# Reading a minibinder interface, swap by swap

The target is a DUF4406 domain-containing protein from Rhodovirinae: MSEHDSSELFYIAGPMSGHADHNAPALYKAEETLIASGIPSKNIFNPIRHEGSLMVQQGLVRDQQEAYRMCMAIDCDWICKHATAMFMLRGWERSPGAKAEHALAVCLGIRILYE

The starting design is a 94-residue minibinder: RRFLRYKAKPSKFGLRTLSDVYRFIRERGLARGEEDASDEELEELARALLANFVTPEAALLFARRMLRKSPETRERFERIFERVVAELEREEAQ

Folding the sequences together gives this model.
């Protein structure tokens, strides 16, 4: 039985910078968990998947700080416009980006779940 | 080989930074296959990408991913991109 309304729009928040693989296995596992609980994949925003994140991870851009700001803007824009729920991965408390997203979710009244 | 951005040119569409590029592609619906762009817009996009990526290959890889749901626009972009690269390489050789 699903633990979540299948119409919910989930943002996955967790540490990415500071990990060799940008924590991709944990982010994909979280996505799989949400799918298994009944959330359609199209209703999940996983920040590891968008093209800006992938290009930053591979070091293909000249200005890494601008690229980081661009990725944060993409993620926060989706949170503000669409997210109805946020799924926090272990370790988010040590991640500046995840902490900012958590605070944004609190500010906006987005439902927050923890791994 | 050195990356080619280079000469400052007036921006007709406000496409200079990575943020400008992403906003253009995303807000116009290009990433979703919902809208198209003119050749002039795609040329400015190509120049902006070349300015912000370490190599033309990296810039093209990014653009291909962003436009994957817009295959006709992607093909037009790729032709324009190749032309712009060739143009900039000739200018650099002078």
């Amino acid at each position: 039985m699903s633990e979540h309304d299948s119409s919910e729009l989930f943002y996955i928040a967790g540490p990415m910078s500071g990990h060799a693989d940008h924590n991709a296995p944990a982010l994909y596992k979280a996505e799989e968990t949400l799918i298994a609980s009944g959330i359609p994949s199209k209703n999940i925003f996983n920040p590891i998947r968008h093209e800006g994140s992938l290009m930053v991870q591979q070091g293909l851009v000249r200005d890494q700080q601008e690229a980081y700001r661009m990725c944060m803007a993409i993620d926060c824009d989706w949170i503000c416009k669409h997210a109805t729920a946020m799924f926090m991965l272990r370790g988010w408390e040590r991640s500046p980006g995840a902490k900012a997203e958590h605070a944004l979710a609190v500010c906006l009244g987005i439902r927050i779940l923890y791994e | 080989r050195r990356f080619l951005r280079y000469k400052a040119k007036p921006s007709k569409f406000g496409l200079r930074t990575l943020s400008d590029v992403y906003r253009f592609i995303r807000e116009r619906g290009l990433a979703r296959g919902e809208e198209d762009a003119s050749d002039e817009e795609l040329e400015e996009l190509a120049r902006a990408l070349l300015a912000n990526f370490v190599t033309p290959e990296a810039a093209l890889l990014f653009a291909r991913r962003m436009l994957r749901k817009s295959p006709e626009t992607r093909e037009r972009f790729e032709r324009i991109f190749e032309r712009v690269v060739a143009e900039l390489e000739r200018e650099e050789a002078q």

The site centres on a target loop carrying L60, V61 and R62. Nearby target helices supply the nonpolar L54, M55, A67, M70 and I74 and the acidic E51 and E66. The binder starts with residues 51 to 54 lying along that loop, its second helix against target A67, M70 and I74, and its fourth helix against target E51, M55 and L60.

All structures here are predicted, and the binding outcomes are computed from their interfaces, not measured. Each design makes one swap in the best binder so far, called the parent.

## V54->Y

Per the model, binding after V54->Y falls far below that of the parent, here the starting design. The binder's V54 sits in a loop, nestles against target L60, V61 and R62, and shares a backbone hydrogen bond with L60. Tyrosine yields no reliable complex, perhaps because its ring cannot fit where the backbones run so close.

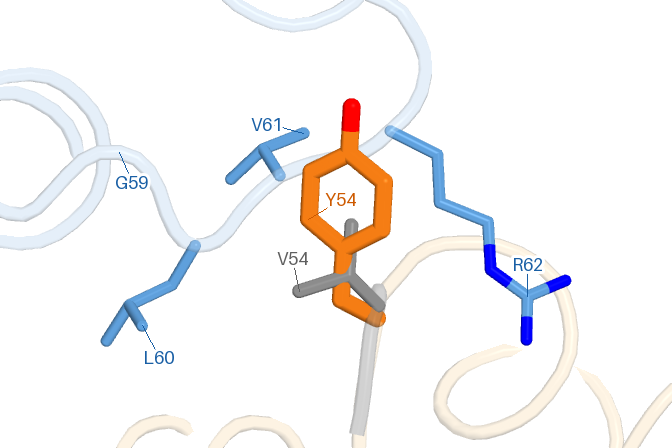
V54->Y beside target G59, L60, V61 and R62, with the old side chain gray, the new one orange and target residues blue. The close-ups each come from a single predicted structure, whose polar contacts are dashed; the text follows the consensus of the predictions, so the two can differ.

## T17->Y

The binder carrying T17->Y is predicted to underperform the parent by a wide margin. T17, in the binder loop just before helix 2, only grazes target E66, yet the tyrosine design cannot be placed with confidence. So slight a contact does not explain the loss.

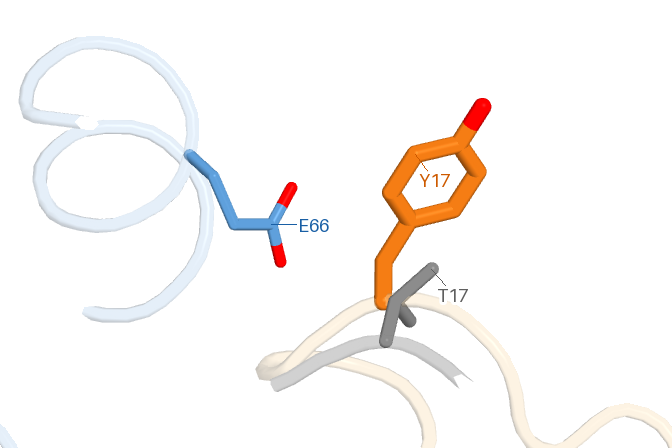
T17->Y beside target E66.

## V54->F

Once V54->F is introduced, the design becomes a weaker binder in the prediction. Valine's fit against target L60, V61 and R62 gives way to an uncertain pose. The drop is smaller than with tyrosine, but both results suggest that an aromatic ring is too bulky here.

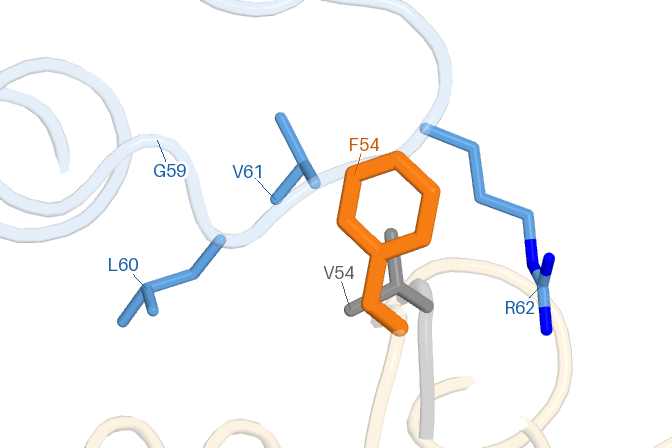
V54->F with target loop residues G59 to R62.

## Y22->E

With Y22->E, computed binding comes out far weaker than for the parent. Y22, on binder helix 2, rests against target M70 and I74, whereas the glutamate design has no dependable placement. A charged carboxylate is probably a poor substitute for a ring beside these nonpolar side chains.

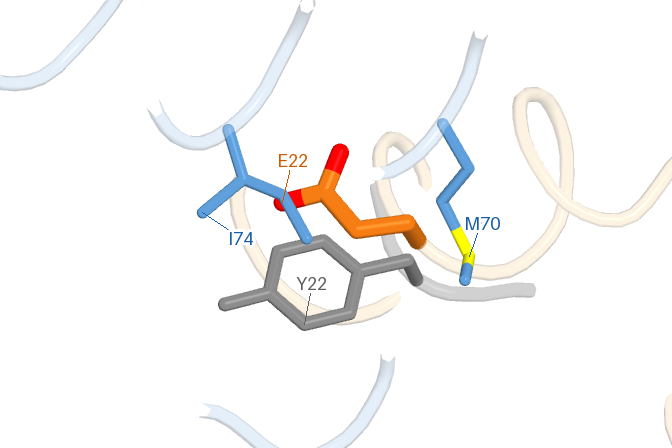
Y22->E with target M70 and I74.

## A58->L

A58->L sharply weakens predicted affinity. The binder's A58, on helix 4, touches target L60 with a side chain that is only a methyl group. Leucine leaves the complex unresolved, possibly because its extra bulk holds the helix away from the target loop.

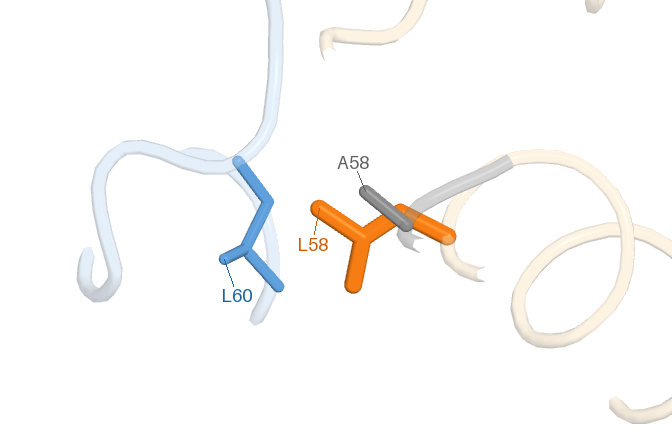
A58->L next to target L60.

## Y22->I

The Y22->I design is expected to lose a great deal of affinity. Tyrosine's packing against target M70 and I74 is replaced by no trustworthy arrangement. Since isoleucine is nonpolar, hydrophobicity alone seems insufficient, and the ring's reach or flat shape may matter.

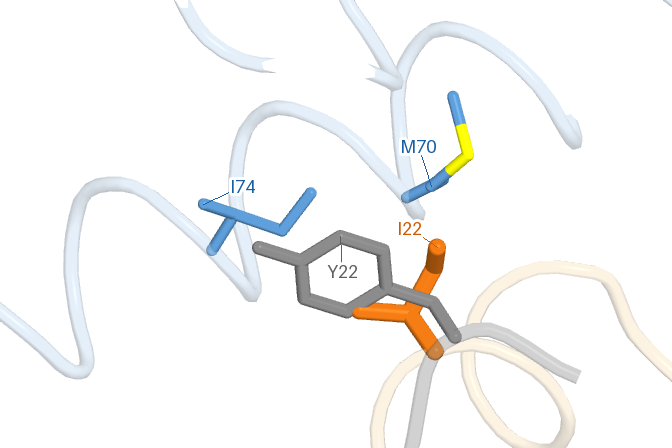
Y22->I with target M70 and I74.

## F62->N

Modelled binding after F62->N moves steeply downward from the parent. The binder's F62, on helix 4, lies against target E51 and M55, and no convincing complex emerges with asparagine. A small polar amide probably cannot cover methionine as an aromatic face does.

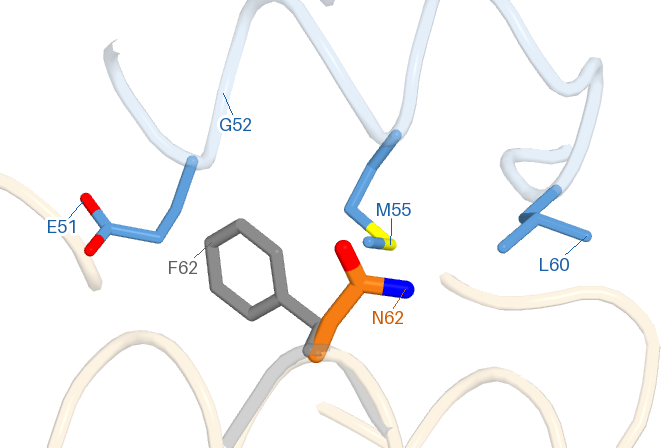
F62->N, with the variant laid onto the parent's pose, near target E51, G52, M55 and L60.

## R65->N

Carrying R65->N, the binder underperforms the parent in predicted binding. R65, on binder helix 4, brushes target E51 and L54, while asparagine keeps only a faint touch on E51. Shorter reach or the loss of positive charge near glutamate could be responsible, though such light contacts are thin evidence.

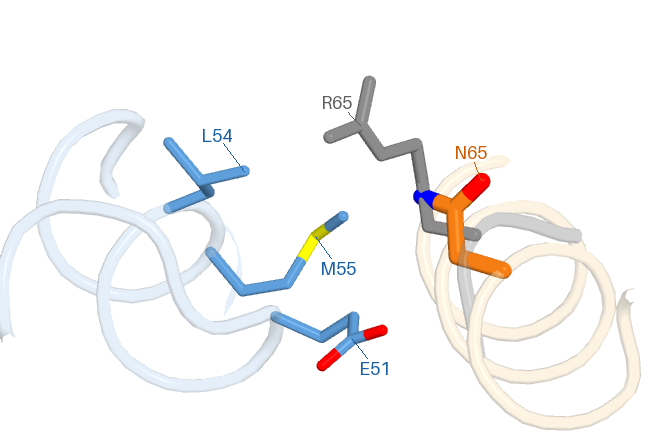
R65->N near target E51, L54 and M55.

## A58->I

Once A58->I is in place, the model sees a much weaker binder. Alanine's contact with target L60 again gives way to an unsettled complex. Leucine and isoleucine branch differently but fare alike, which points to size as the likely problem.

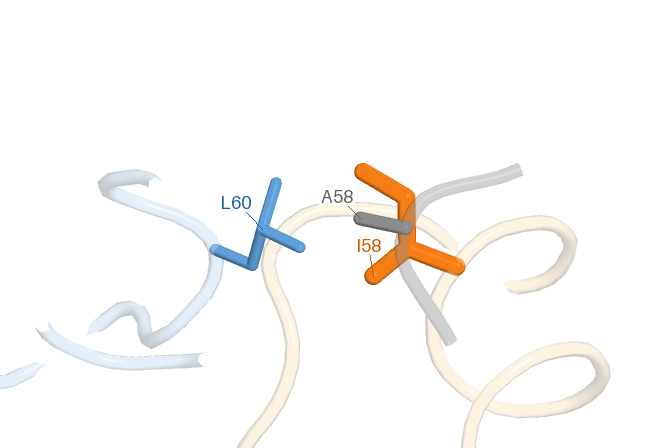
A58->I next to target L60.

## F3->E

With F3->E, predicted binding comes out about equal to the parent's, and the swap is not kept. On binder helix 1, F3 leans against target R62, and glutamate forms a salt bridge with that same residue. Arginine can partner either a ring or a carboxylate, so one interaction may simply offset the other.

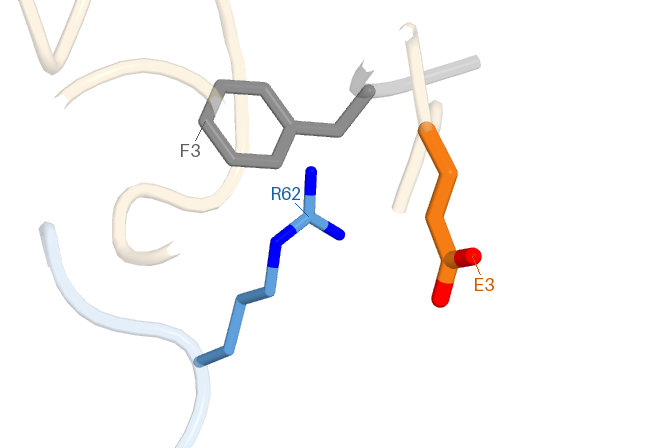
F3->E beside target R62.

## V54->S

V54->S greatly weakens computed affinity. Valine's packing against target L60, V61 and R62 has no reliable counterpart in the serine design. Serine is small and polar, so together with the aromatic swaps this suggests that the position needs a side chain both compact and nonpolar.

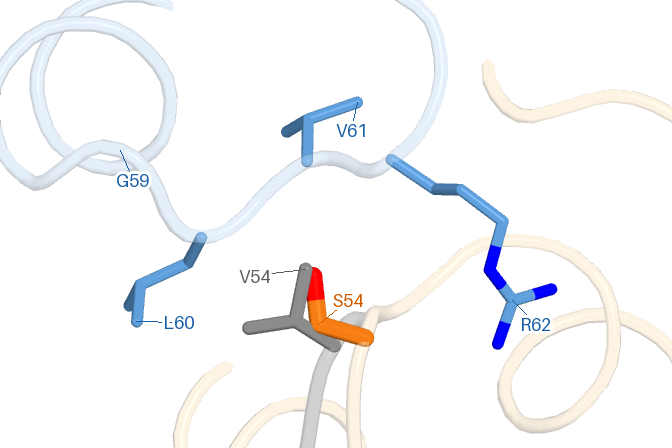
V54->S with target loop residues G59 to R62.

## L18->V

The L18->V design is predicted to gain affinity, and it becomes the parent. On binder helix 2, L18 contacts target V61 and A67 and makes a backbone hydrogen bond to target E66. Valine keeps that bond and the V61 contact, and trades A67 for packing against target M55, E66 and M70. The shorter side chain, branched next to the backbone, may let the helix settle more fully onto this largely nonpolar patch.

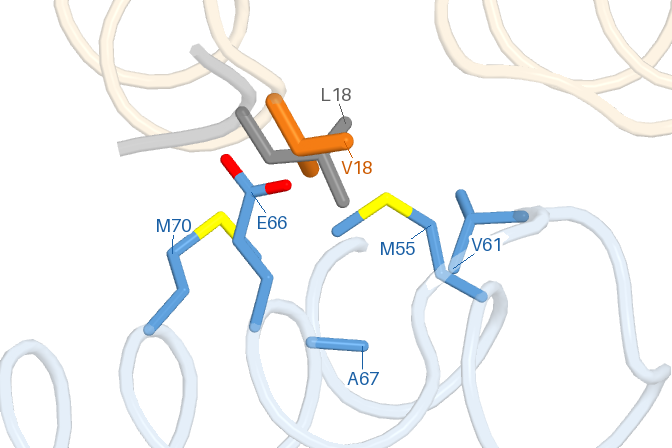
L18->V among target M55, V61, E66, A67 and M70.

## M66->V

Per the model, binding after M66->V moves upward, and the swap joins L18->V in the parent. Both side chains, on binder helix 4, touch target E51, so the contact changes lie elsewhere. Binder I25 now meets target E51, and binder F62 reaches target L54. Meanwhile binder Y22 loses contact with target E51 and M70, and binder R68 loses its salt bridge to E51. The smaller residue may allow a repacking that outweighs those losses.

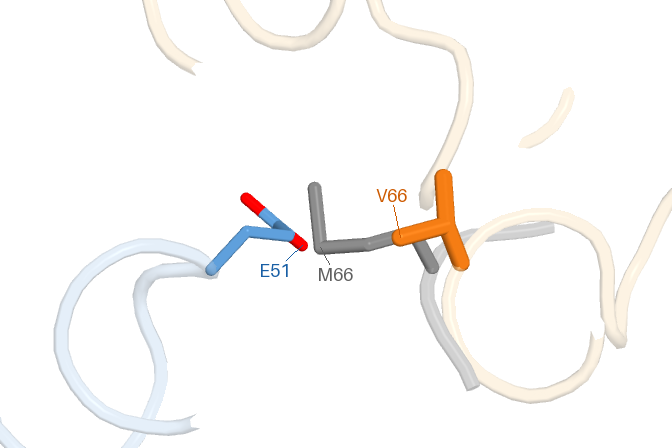
M66->V near target E51, with the old binder laid onto the new pose.

## F53->L

The binder carrying F53->L falls far short of the new parent in predicted binding. F53, in a binder loop, spans target M55, L60 and V61. Leucine keeps the backbone hydrogen bond to target R62 but packs against V61 alone. Binder V54 also loses target V61 and binder F62 loses target L60, although binder Y22 regains target E51. The ring seems to hold a wider nonpolar cluster together.

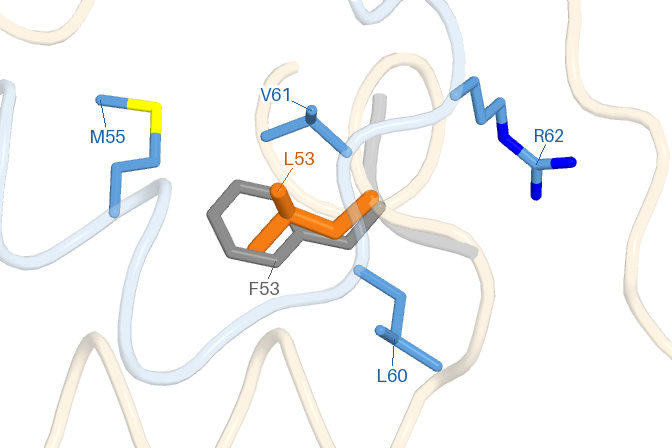
F53->L with target M55, L60, V61 and R62.

## N52->Q

Once N52->Q is introduced, the design is expected to bind more weakly. At the end of binder helix 3, either residue makes the same backbone hydrogen bond with target R62. Elsewhere, binder V18 gains target A67 and binder Y22 gains target E51 and G52, while binder V54 loses target V61 and binder F62 loses target E51 and L60. The longer amide may shift packing away from the target loop.

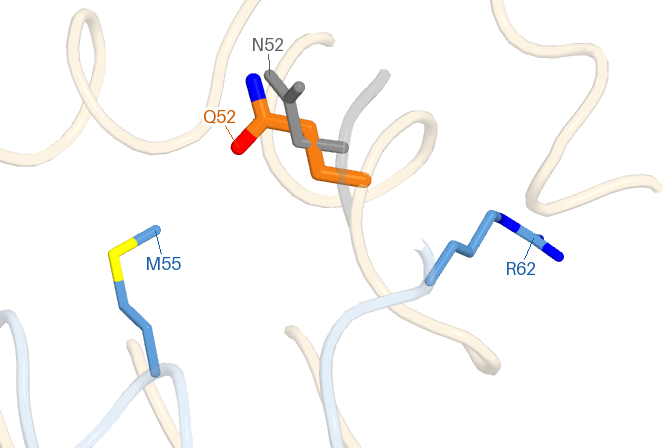
N52->Q near target M55 and R62.

## V18->M

With V18->M, modelled binding comes out far weaker than for the parent. Binder V18 fits among target M55, V61, E66 and M70, but the methionine design finds no well-defined position. A long, flexible side chain may suit this spot less than a compact, branched one.

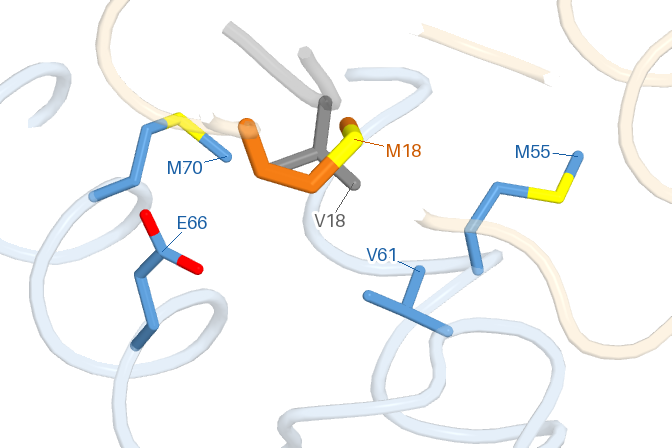
V18->M among target M55, V61, E66 and M70.

## V18->I

V18->I improves predicted affinity and is carried forward alongside M66->V. Isoleucine retains the contacts with target M55, E66 and M70 and exchanges target V61 for A67. It branches at the beta carbon like valine, with one more carbon to fill space. Leucine and methionine lack that early branch, so shape plausibly explains the order among these residues.

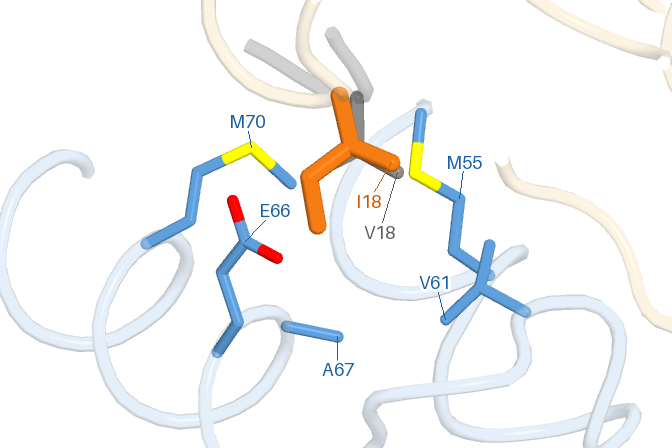
V18->I among target M55, V61, E66, A67 and M70.

## R26->Q

The R26->Q design is predicted to lose affinity. R26, on binder helix 2, has no persistent contact with the target. Glutamine adds a hydrogen bond to target E51, and binder Y22 recovers target M70. These gains do not explain the decline, though removing a positive charge near an acidic residue might contribute.

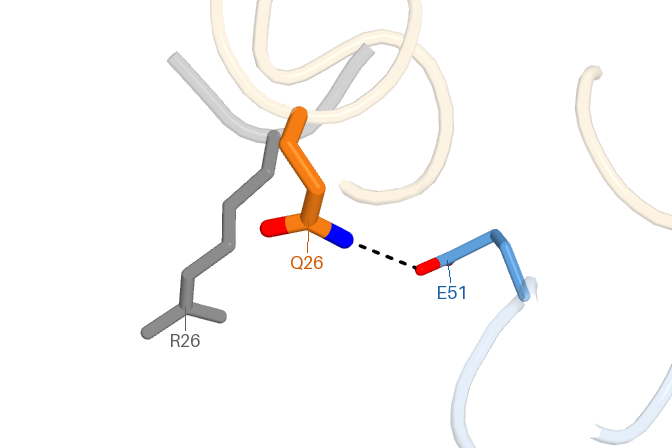
R26->Q near target E51.

## F53->Q

Computed binding after F53->Q drops far below the parent's. Where the binder's phenylalanine covers target M55, L60 and V61, glutamine gives no credible complex. With both a nonpolar and a polar replacement faring poorly, the broad aromatic ring appears to be what this patch favors.

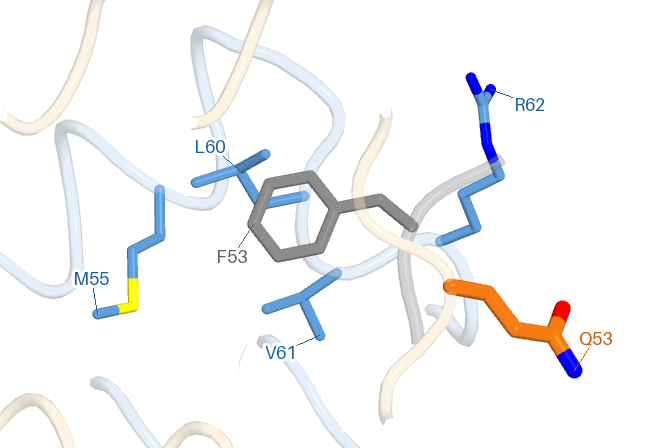
F53->Q with target M55, L60, V61 and R62.

## The final design: L18->I + M66->V

The best design carries L18->I + M66->V, reaching isoleucine by way of valine. It is predicted to bind far better than the starting design, and its interface is modelled with confidence.

Its sequence is: RRFLRYKAKPSKFGLRTISDVYRFIRERGLARGEEDASDEELEELARALLANFVTPEAALLFARRVLRKSPETRERFERIFERVVAELEREEAQ

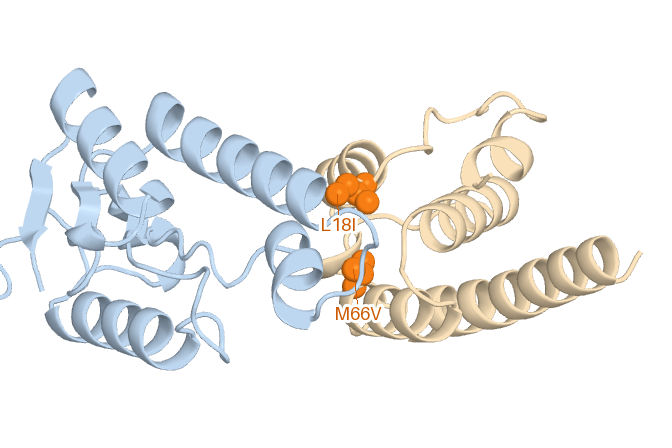
The whole final complex, with the target pale blue, the binder pale orange and the side chains changed by L18->I + M66->V as orange spheres.

## What this target wants from a binder

The predictions favor a binder that holds the target's L60, V61 and R62 loop through backbone hydrogen bonds, made here by binder residues 50 to 54, and surrounds it with closely fitted nonpolar side chains. On the binder, that means an aromatic F53, a compact V54, a very small A58 and an aromatic F62 that also covers target L54 and M55.

Against the target helices, binder position 18 does best with a beta-branched hydrophobic residue, isoleucine ahead of valine. Binder position 22 favors tyrosine beside target I74, and binder position 66 favors valine over methionine. The binder's N52, R26 and R65 each outperform the one alternative tried, while position 3 accepts either phenylalanine or glutamate beside target R62.

The predictions argue against extra bulk at binder positions 54 and 58, against the polar replacements tried at 22, 53, 54 and 62, and against exchanging the rings at 22 and 53 for aliphatic side chains. They also disfavor methionine at 18 and tyrosine at 17. A new salt bridge or hydrogen bond does not by itself ensure better predicted binding here, and the gains come from adjusting the size and branching of nonpolar side chains already at the interface.